Reading a lysine-rich surface: a minibinder against an aminoacyl transferase domain

A single tryptophan stands out on this patch of the target. It is the one large aromatic side chain at a site otherwise dominated by lysines, so a binder here must deal with a broad, flat, greasy ring and a dense positive charge side by side. The target is the N-end rule aminoacyl transferase C-terminal domain-containing protein from the Parcubacteria group, and the binder is a 63-residue minibinder. The structures are computed models, and each reported effect on binding comes from a computed interface score, not from an experiment.

Target sequence: MSDMSYLNWDTKIIGDISPDHIEGLYSAGYVFTRVGHGIMNKTRSFRVHLDTFELSSENRRILRKSEQIEMRREVIPYLDYDWKVGKMAKDFYHAHGADFSANKVKEIVTEPEKTNFTTLLVFKDKTTARDIGYAICYETENIIHYSYPFYKEEPSEPSRGLGMMTLMLIWSKKSGKSLAYLGSLQRPSDTYKLQFKGGEWFDGERWQTDTTALRTILKP
Starting binder sequence: MKLTPEELAIIERVYNLLNRAFFEADRLFEANGYTEDDPEKEDIQKAIFDANEAADDLIEKNS

This is the structural model for those sequences.
Amino acid sequence: MSDMSYLNWDTKIIGDISPDHIEGLYSAGYVFTRVGHGIMNKTRSFRVHLDTFELSSENRRILRKSEQIEMRREVIPYLDYDWKVGKMAKDFYHAHGADFSANKVKEIVTEPEKTNFTTLLVFKDKTTARDIGYAICYETENIIHYSYPFYKEEPSEPSRGLGMMTLMLIWSKKSGKSLAYLGSLQRPSDTYKLQFKGGEWFDGERWQTDTTALRTILKP
Amino acid sequence: MKLTPEELAIIERVYNLLNRAFFEADRLFEANGYTEDDPEKEDIQKAIFDANEAADDLIEKNS
């Protein structure tokens, strides 16, 4: 949505896409978006310091429920793209009150010259051997931005989204990354991101570890 | 090229019918034992999906 519910404090059009420059912009509260190539928006977002990240008891419970899911990393362009990937994304974002066209998803993951994103994380259910989820990411050696996750929603799998995010955090820490950016904090439903230890939120000027004000901002 | 409000409303109705047809067809296939590997199911689903995307593109051009 382009209304007040999607907070944007500033927009930059980026010419220098070197990893060090982009990492600096992420530290200043900017994130890449799907709006256009080289466009970054400053917004209220959440990141996790991976050197201090530790699994909570709830994270361990979610991982046990997600043991059938495995994650693999694919560099964009995603050569195995199929129309069902775009359909999954379109359906997922529609169910969550957003528009994300299947053609835009295809462009982002198959045409590297037209996208800000570098990486597609692919989540497979080992018991069915089927891909059940994806996450469009910007990735350097030092950071990952878990930007646009989407998955097939199953009533029997109510924790699938959280399982995917937790697997990504574990992988990112093991890979030696310093920071994982978990996306914007716009709505009460984003509060689940606060469960991850080592987290900070961007208040418009700096990264904050105290979530008291944030929880008030995100209240219904 | 701009559509009139009346023409756009027609395209939006077609979009909604195609979207519904996709989900109802998917439900019928699953209820009758079809799998994701069944080529007739996939062919029908892709045809509906492509038509729905064509309607969506027209709506976006005229919004």

The tryptophan is target Trp83. It shares a helix with target Lys84, Gly86, Lys87, Lys90, Asp91 and His94. Nearby lie target Ala102 and Asn103 on another helix, Arg130 on a strand, and Lys152 in a loop. The starting binder meets this surface with two helices and the loop between them. From helix 1, binder Phe22 lies against Trp83 and Lys87. From helix 2, Gln45, Lys46 and Phe49 cover Trp83, with Phe49 also reaching Lys87 and Ala102. Acidic residues address the positive charges: Glu36 and Asp37 in the loop pair with Arg130, Glu36 also with Lys152, Glu42 with Lys84, and Glu53 and Asp56 with Lys90. This starting design is the first reference.

The first mutant carries the swap Lys46→Ala on helix 2. Its predicted binding is weaker, so the reference stays. In the reference, the Lys46 side chain lies along target Trp83. The model finds no reliable placement for the mutant, so its new contacts cannot be read. A likely reason for the loss is size: alanine keeps only a methyl group, too short to cover the ring as the long lysine chain does.

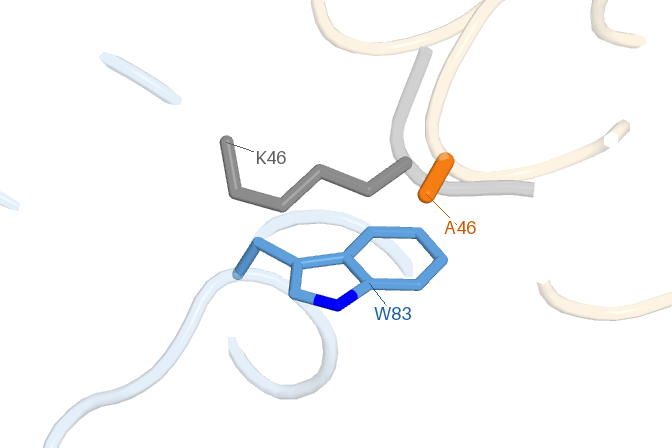
Binder Lys46→Ala beside target Trp83, with the old side chain in gray, the new one in orange and the target's residues in blue. Only one of the repeated predictions is pictured each time, with dashes for its possible hydrogen bonds; a bond that most other predictions lack is treated as absent in the text.

The next mutant makes the swap Glu53→Met, further along helix 2. Predicted affinity increases, and this mutant becomes the reference. Glu53 had a salt bridge with target Lys90. Met53 instead nestles against target Ala102 and Asn103, and its backbone hydrogen-bonds to Asn103. The binder also shifts: Asn19 now hydrogen-bonds to Lys90, and Phe22 and Phe23 rest against that lysine, while Phe22 and Gln45 leave Trp83. Glu42 moves away from target Asp82, a neighbor of like charge. The gain probably reflects a nonpolar side chain suiting the ground near Ala102, though the shift contributes changes of its own.

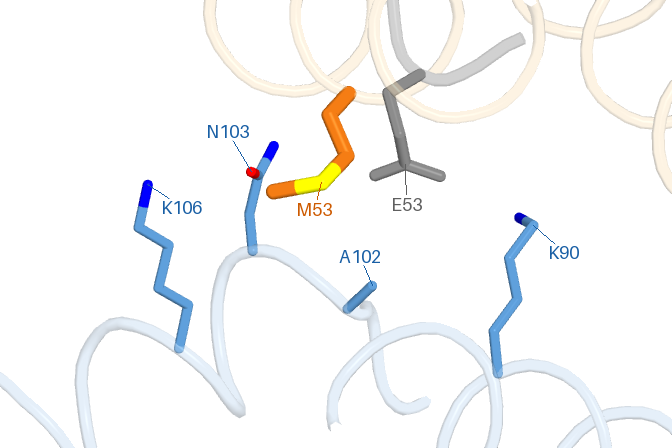
Binder Glu53→Met near target Lys90, Ala102 and Asn103.

On helix 1, the swap Phe22→Tyr adds one hydroxyl group to an aromatic ring. The mutant is predicted to strengthen binding and takes over as the reference. Phe22 had rested against target Lys87 and Lys90. Tyr22 stays against Lys90, adds contact with Asp91, and forms hydrogen bonds to both Lys87 and Asp91. The inference is simple: among charged neighbors, a ring with a polar group can do more than a purely nonpolar one.

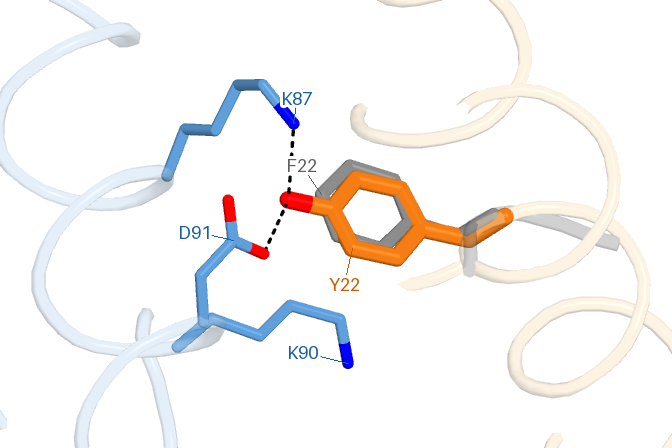
Binder Phe22→Tyr among target Lys87, Lys90 and Asp91.

Two swaps on helix 2 come together in the next mutant, Phe49→Asn and Asp57→Glu. The result is a large predicted loss, and the reference is kept. In the reference, Phe49 is the broadest contact of all, touching target Trp83, Gly86, Lys87, Lys90 and Ala102, whereas Asp57 only grazes Asn103. No dependable pose emerges for the mutant. The two effects are not separated, but replacing a large aromatic ring with a small polar side chain is the likelier source of trouble, given how much Phe49 covers.

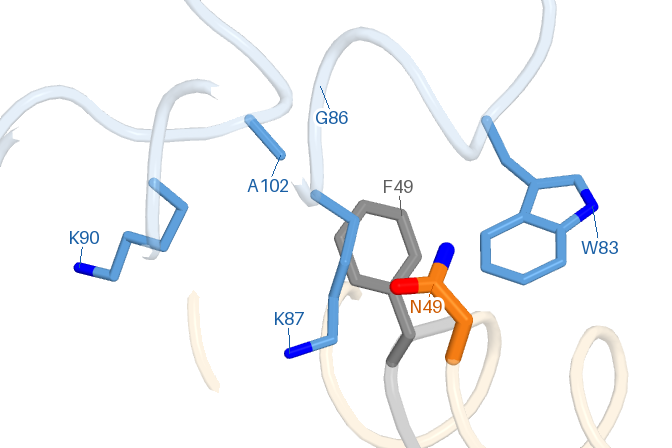
Binder Phe49→Asn facing target Trp83, Gly86, Lys87, Lys90 and Ala102.

Asn52→Gln, also on helix 2, lengthens a side chain by one carbon and keeps its amide. Predicted binding is much weaker, and the reference does not change. Asn52 makes only slight contact with target Lys90, while Gln52 gains a hydrogen bond to Lys87. The binder shifts as well. Asn19 trades its hydrogen bond with Lys90 for one with Lys87, and Tyr22 loses its hydrogen bond to Lys87 and its contact with Lys90, resting on Trp83 and Lys87 instead. The longer side chain may be disturbing a settled arrangement, but the contact list, with gains as well as losses, does not account for the size of the drop.

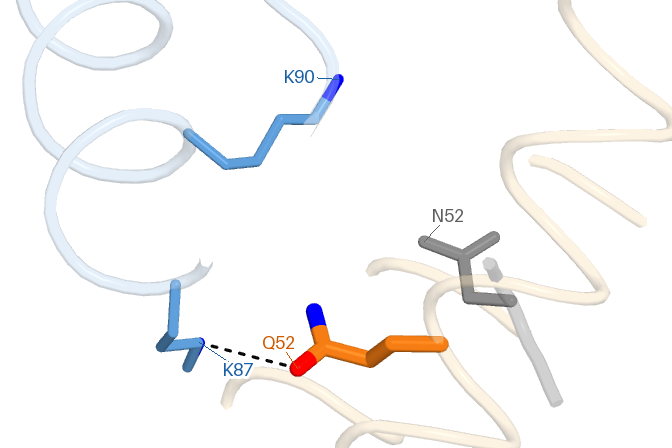
Binder Asn52→Gln near target Lys87 and Lys90.

Three swaps follow in one mutant: Tyr22→Arg and Phe23→Asn on helix 1, and Met53→Lys on helix 2. It is predicted to weaken binding severely, and the reference remains in place. Tyr22 had its hydrogen bonds to target Lys87 and Asp91, Phe23 lay against Lys90 and His94, and Met53 against Ala102 and Asn103. The model gives no trustworthy pose for the replacements. Two new positive charges facing a lysine-rich surface offer a plausible reason, but the loss of Phe23's ring came with them, and no share can be assigned.

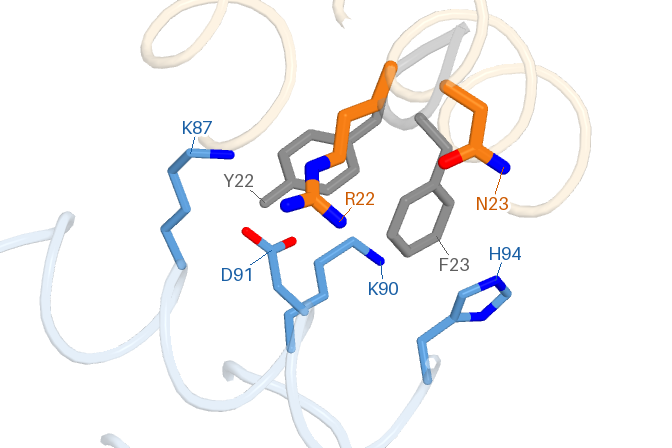
Binder Tyr22→Arg and Phe23→Asn, laid onto the earlier design's pose, near target Lys87, Lys90, Asp91 and His94.

The next mutant combines Met1→Lys at the start of the chain, Asn19→Asp on helix 1 and Gln45→Met on helix 2. The outcome is a predicted gain, and the mutant becomes the reference. Residue 1 has no lasting contact with the target before or after. Asn19 had a hydrogen bond to target Lys90, which Asp19 replaces with a salt bridge. Residue 45 merely grazes Trp83 in either form, and Glu42 now also lies against Lys84. An acid facing a lysine is a sensible explanation, yet the three swaps were never tested apart.

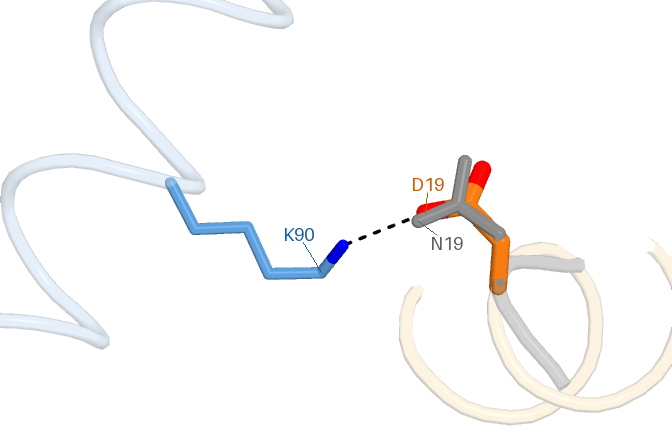
Binder Asn19→Asp beside target Lys90.

Ala47→Gly removes a methyl group from helix 2. Predicted affinity is about the same, so the reference stands. Neither alanine nor glycine here makes steady contact with the target, which fits the flat result. One change does appear at a distance: the salt bridge between binder Glu36 and target Lys152 is absent from the mutant's model, with no clear predicted penalty.

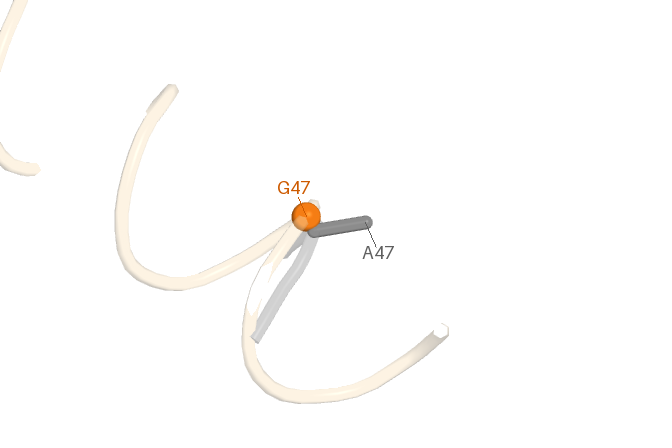
Binder Ala47→Gly, with no target residue close enough to be drawn.

Tyr22→Thr on helix 1 is paired with Glu42→Asp on helix 2. The pair brings a predicted loss, and the reference is retained. Thr22 just brushes target Lys87, where Tyr22 had hydrogen bonds to Lys87 and Asp91 and lay against Lys90 and Asp91. Phe23 also loses its contacts with Lys90 and His94. Asp42 keeps the salt bridge with Lys84 and reaches Trp83, and Asp26, Glu36 and Met45 pick up contacts too. These gains evidently do not compensate. The small threonine, which cannot replace an aromatic ring, is the likelier culprit, though the pair was not split.

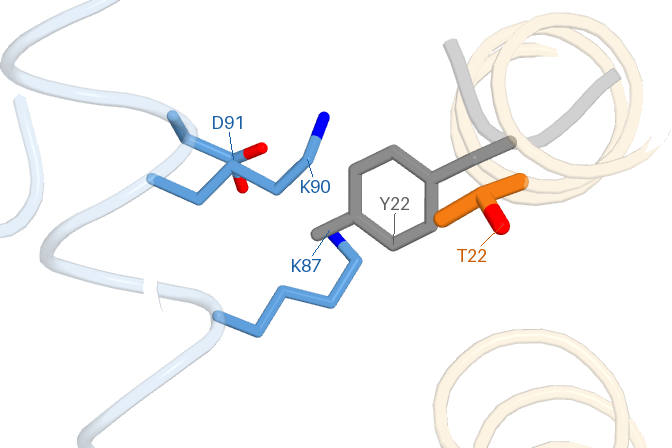
Binder Tyr22→Thr near target Lys87, Lys90 and Asp91.

Another helix 2 pair is Asp50→Asn with Asp57→Leu. This mutant is predicted to bind more strongly than the reference and replaces it. Asp50 has no steady contact, and Asn50 only skims target Trp83. Asp57 grazed Asn103, while Leu57 rests firmly against it. Tyr22 gains contact with Lys87, and Asp56 gives up a hydrogen bond to Asn103. The larger nonpolar contact at residue 57 may help, but the two swaps arrived together and neither can claim the gain.

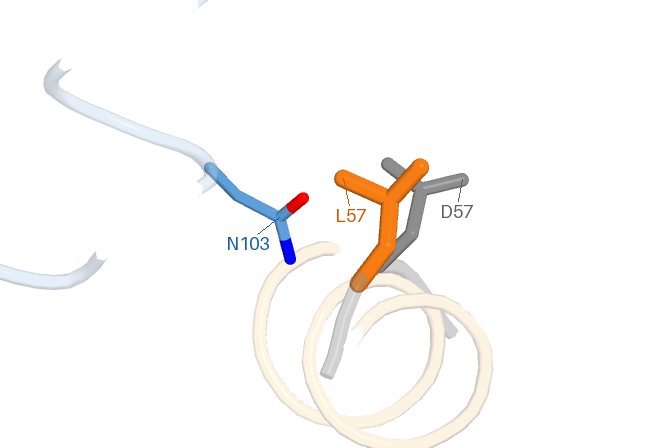
Binder Asp57→Leu against target Asn103.

Asn52→Gln is now tried again, in this changed background. Predicted binding is weaker once more, though the drop is less severe than before, and the reference holds. This time Gln52 hydrogen-bonds to target Lys90, Met45 settles on Trp83, and Asp56 regains its hydrogen bond to Asn103. Tyr22 loses its hydrogen bond to Lys87. On balance the contacts look no poorer, so they do not explain the result.

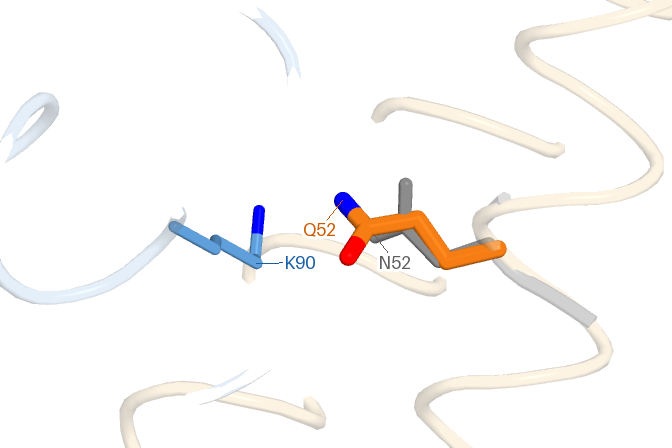
Binder Asn52→Gln near target Lys90, in the newer background.

Arg27→Ala shortens a long, charged side chain on helix 1. No real change in binding is predicted, and the reference stays. Residue 27 makes no steady contact with the target in either form, which probably explains the indifference. Met45 gains contact with target Trp83 in this model, without a visible benefit.

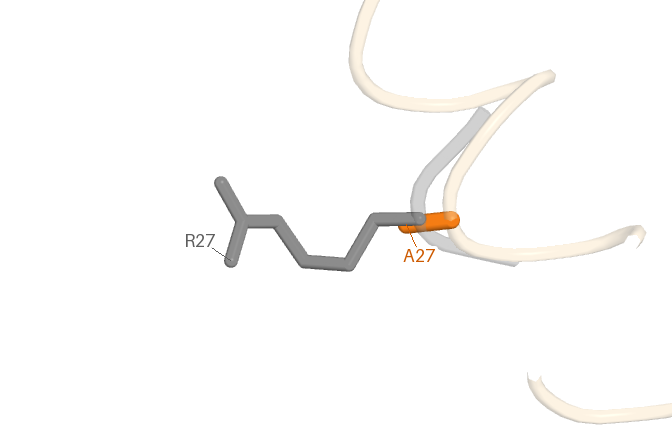
Binder Arg27→Ala, with no target residue close enough to be drawn.

The next mutant changes the loop and helix 2 together: Glu36→Tyr, Asp37→Glu and Asn50→Val. Its predicted affinity is level with that of the reference, which is kept. Glu36 gives up its salt bridge with target Lys152, and Tyr36 lies across Trp83, Lys84 and Lys87 instead. Glu37 preserves the salt bridge that Asp37 made with Arg130. Val50 loses a faint touch on Trp83, Met45 gains contact there, and Glu42 no longer lies against Lys84. Aromatic contact may be offsetting a lost charge pair, but a three-part swap cannot prove it.

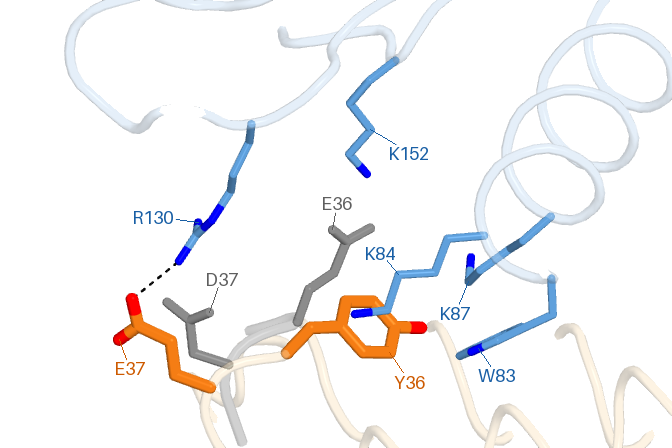
Binder Glu36→Tyr and Asp37→Glu near target Trp83, Lys84, Lys87, Arg130 and Lys152.

Helix 1 receives three swaps in one mutant: Asp26→Glu, Phe29→Leu and Glu30→Leu. Binding is predicted to be nearly unchanged, and the reference remains. Glu26 keeps the salt bridge to target Lys87, and like Asp26 it sits near the like-charged Asp91. Residues 29 and 30 have no steady contact before or after. Keeping the acid at residue 26 fits the level result. Leu57 loses its contact with Asn103, again without a clear predicted cost.

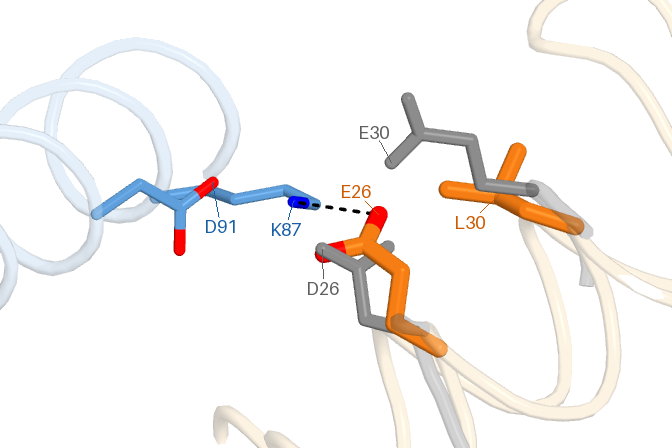
Binder Asp26→Glu and Glu30→Leu, with target Lys87 and Asp91.

Phe29→Leu also appears alone. The mutant shows no meaningful predicted difference, and the reference is unchanged. Residue 29 does not hold the target in either form. Elsewhere, Met45 gains contact with target Trp83, while Tyr22's hydrogen bond to Lys87 and Leu57's contact with Asn103 disappear. The direct contacts fit a neutral swap, but these distant changes show that single contacts in a model are an uncertain guide to its predicted strength.

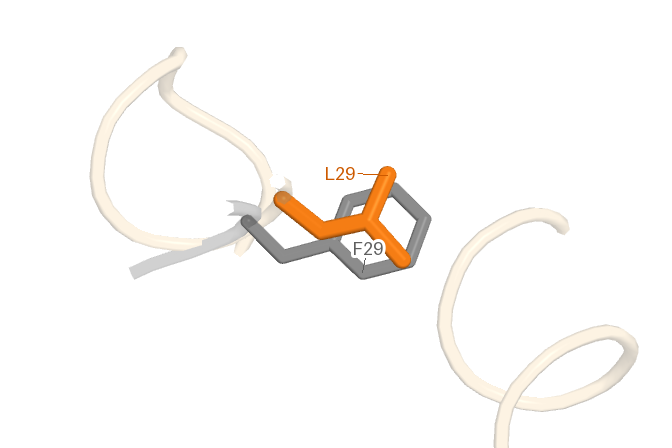
Binder Phe29→Leu, with no target residue close enough to be drawn.

With every trial told, the best design is the mutant that brought in Asn50 and Leu57. It also carries Lys1, Asp19, Tyr22, Met45 and Met53, and its predicted binding is far stronger than that of the starting design.

Final binder sequence: KKLTPEELAIIERVYNLLDRAYFEADRLFEANGYTEDDPEKEDIMKAIFNANMAADLLIEKNS

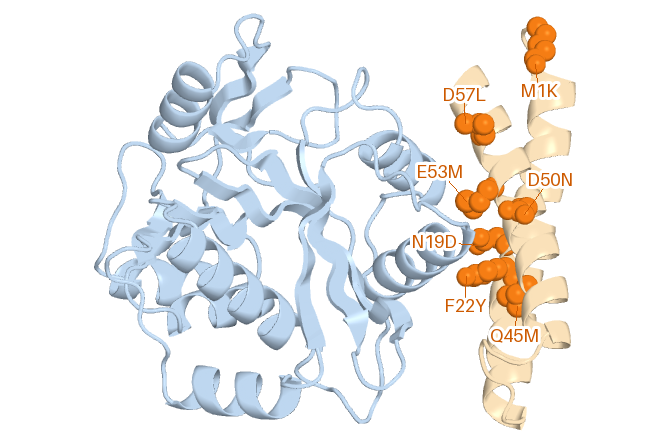
The whole final complex, with the target in pale blue, the binder in pale orange, and the side chains that differ from the start as orange spheres.

What does this target want from a binder? The predictions favor aromatic side chains at the center. Phe49 spans Trp83, the neighboring lysines and Ala102, and the mutant without it fares very badly, though a second swap came along. At residue 22, tyrosine is favored over phenylalanine in a direct comparison, and the mutants with threonine or arginine there, each combined with other swaps, do worse. Phe23 is best kept, on the weaker evidence of one combined mutant.

Around that center, the predictions favor a long side chain at residue 46 to cover Trp83, and methionine rather than glutamate at residue 53, near Ala102 and Asn103. A nonpolar residue 57 looks useful but was not isolated, and its contact can vanish at no clear cost. Acids suit the lysines and Arg130: Asp19 toward Lys90, aspartate or glutamate at residue 26 toward Lys87, Glu42 toward Lys84, and either acid at residue 37 toward Arg130. Residue 36 seems more forgiving, since a mutant with tyrosine there holds level.

The predictions advise against lengthening Asn52, which costs binding in both backgrounds for reasons the contacts leave open. They also advise against trading the central aromatics for small or polar side chains, and they give reason for caution about adding positive charge opposite the lysines. Residues 27, 29 and 47, which do not touch the target, tolerate the swaps tried and offer little to gain at the interface.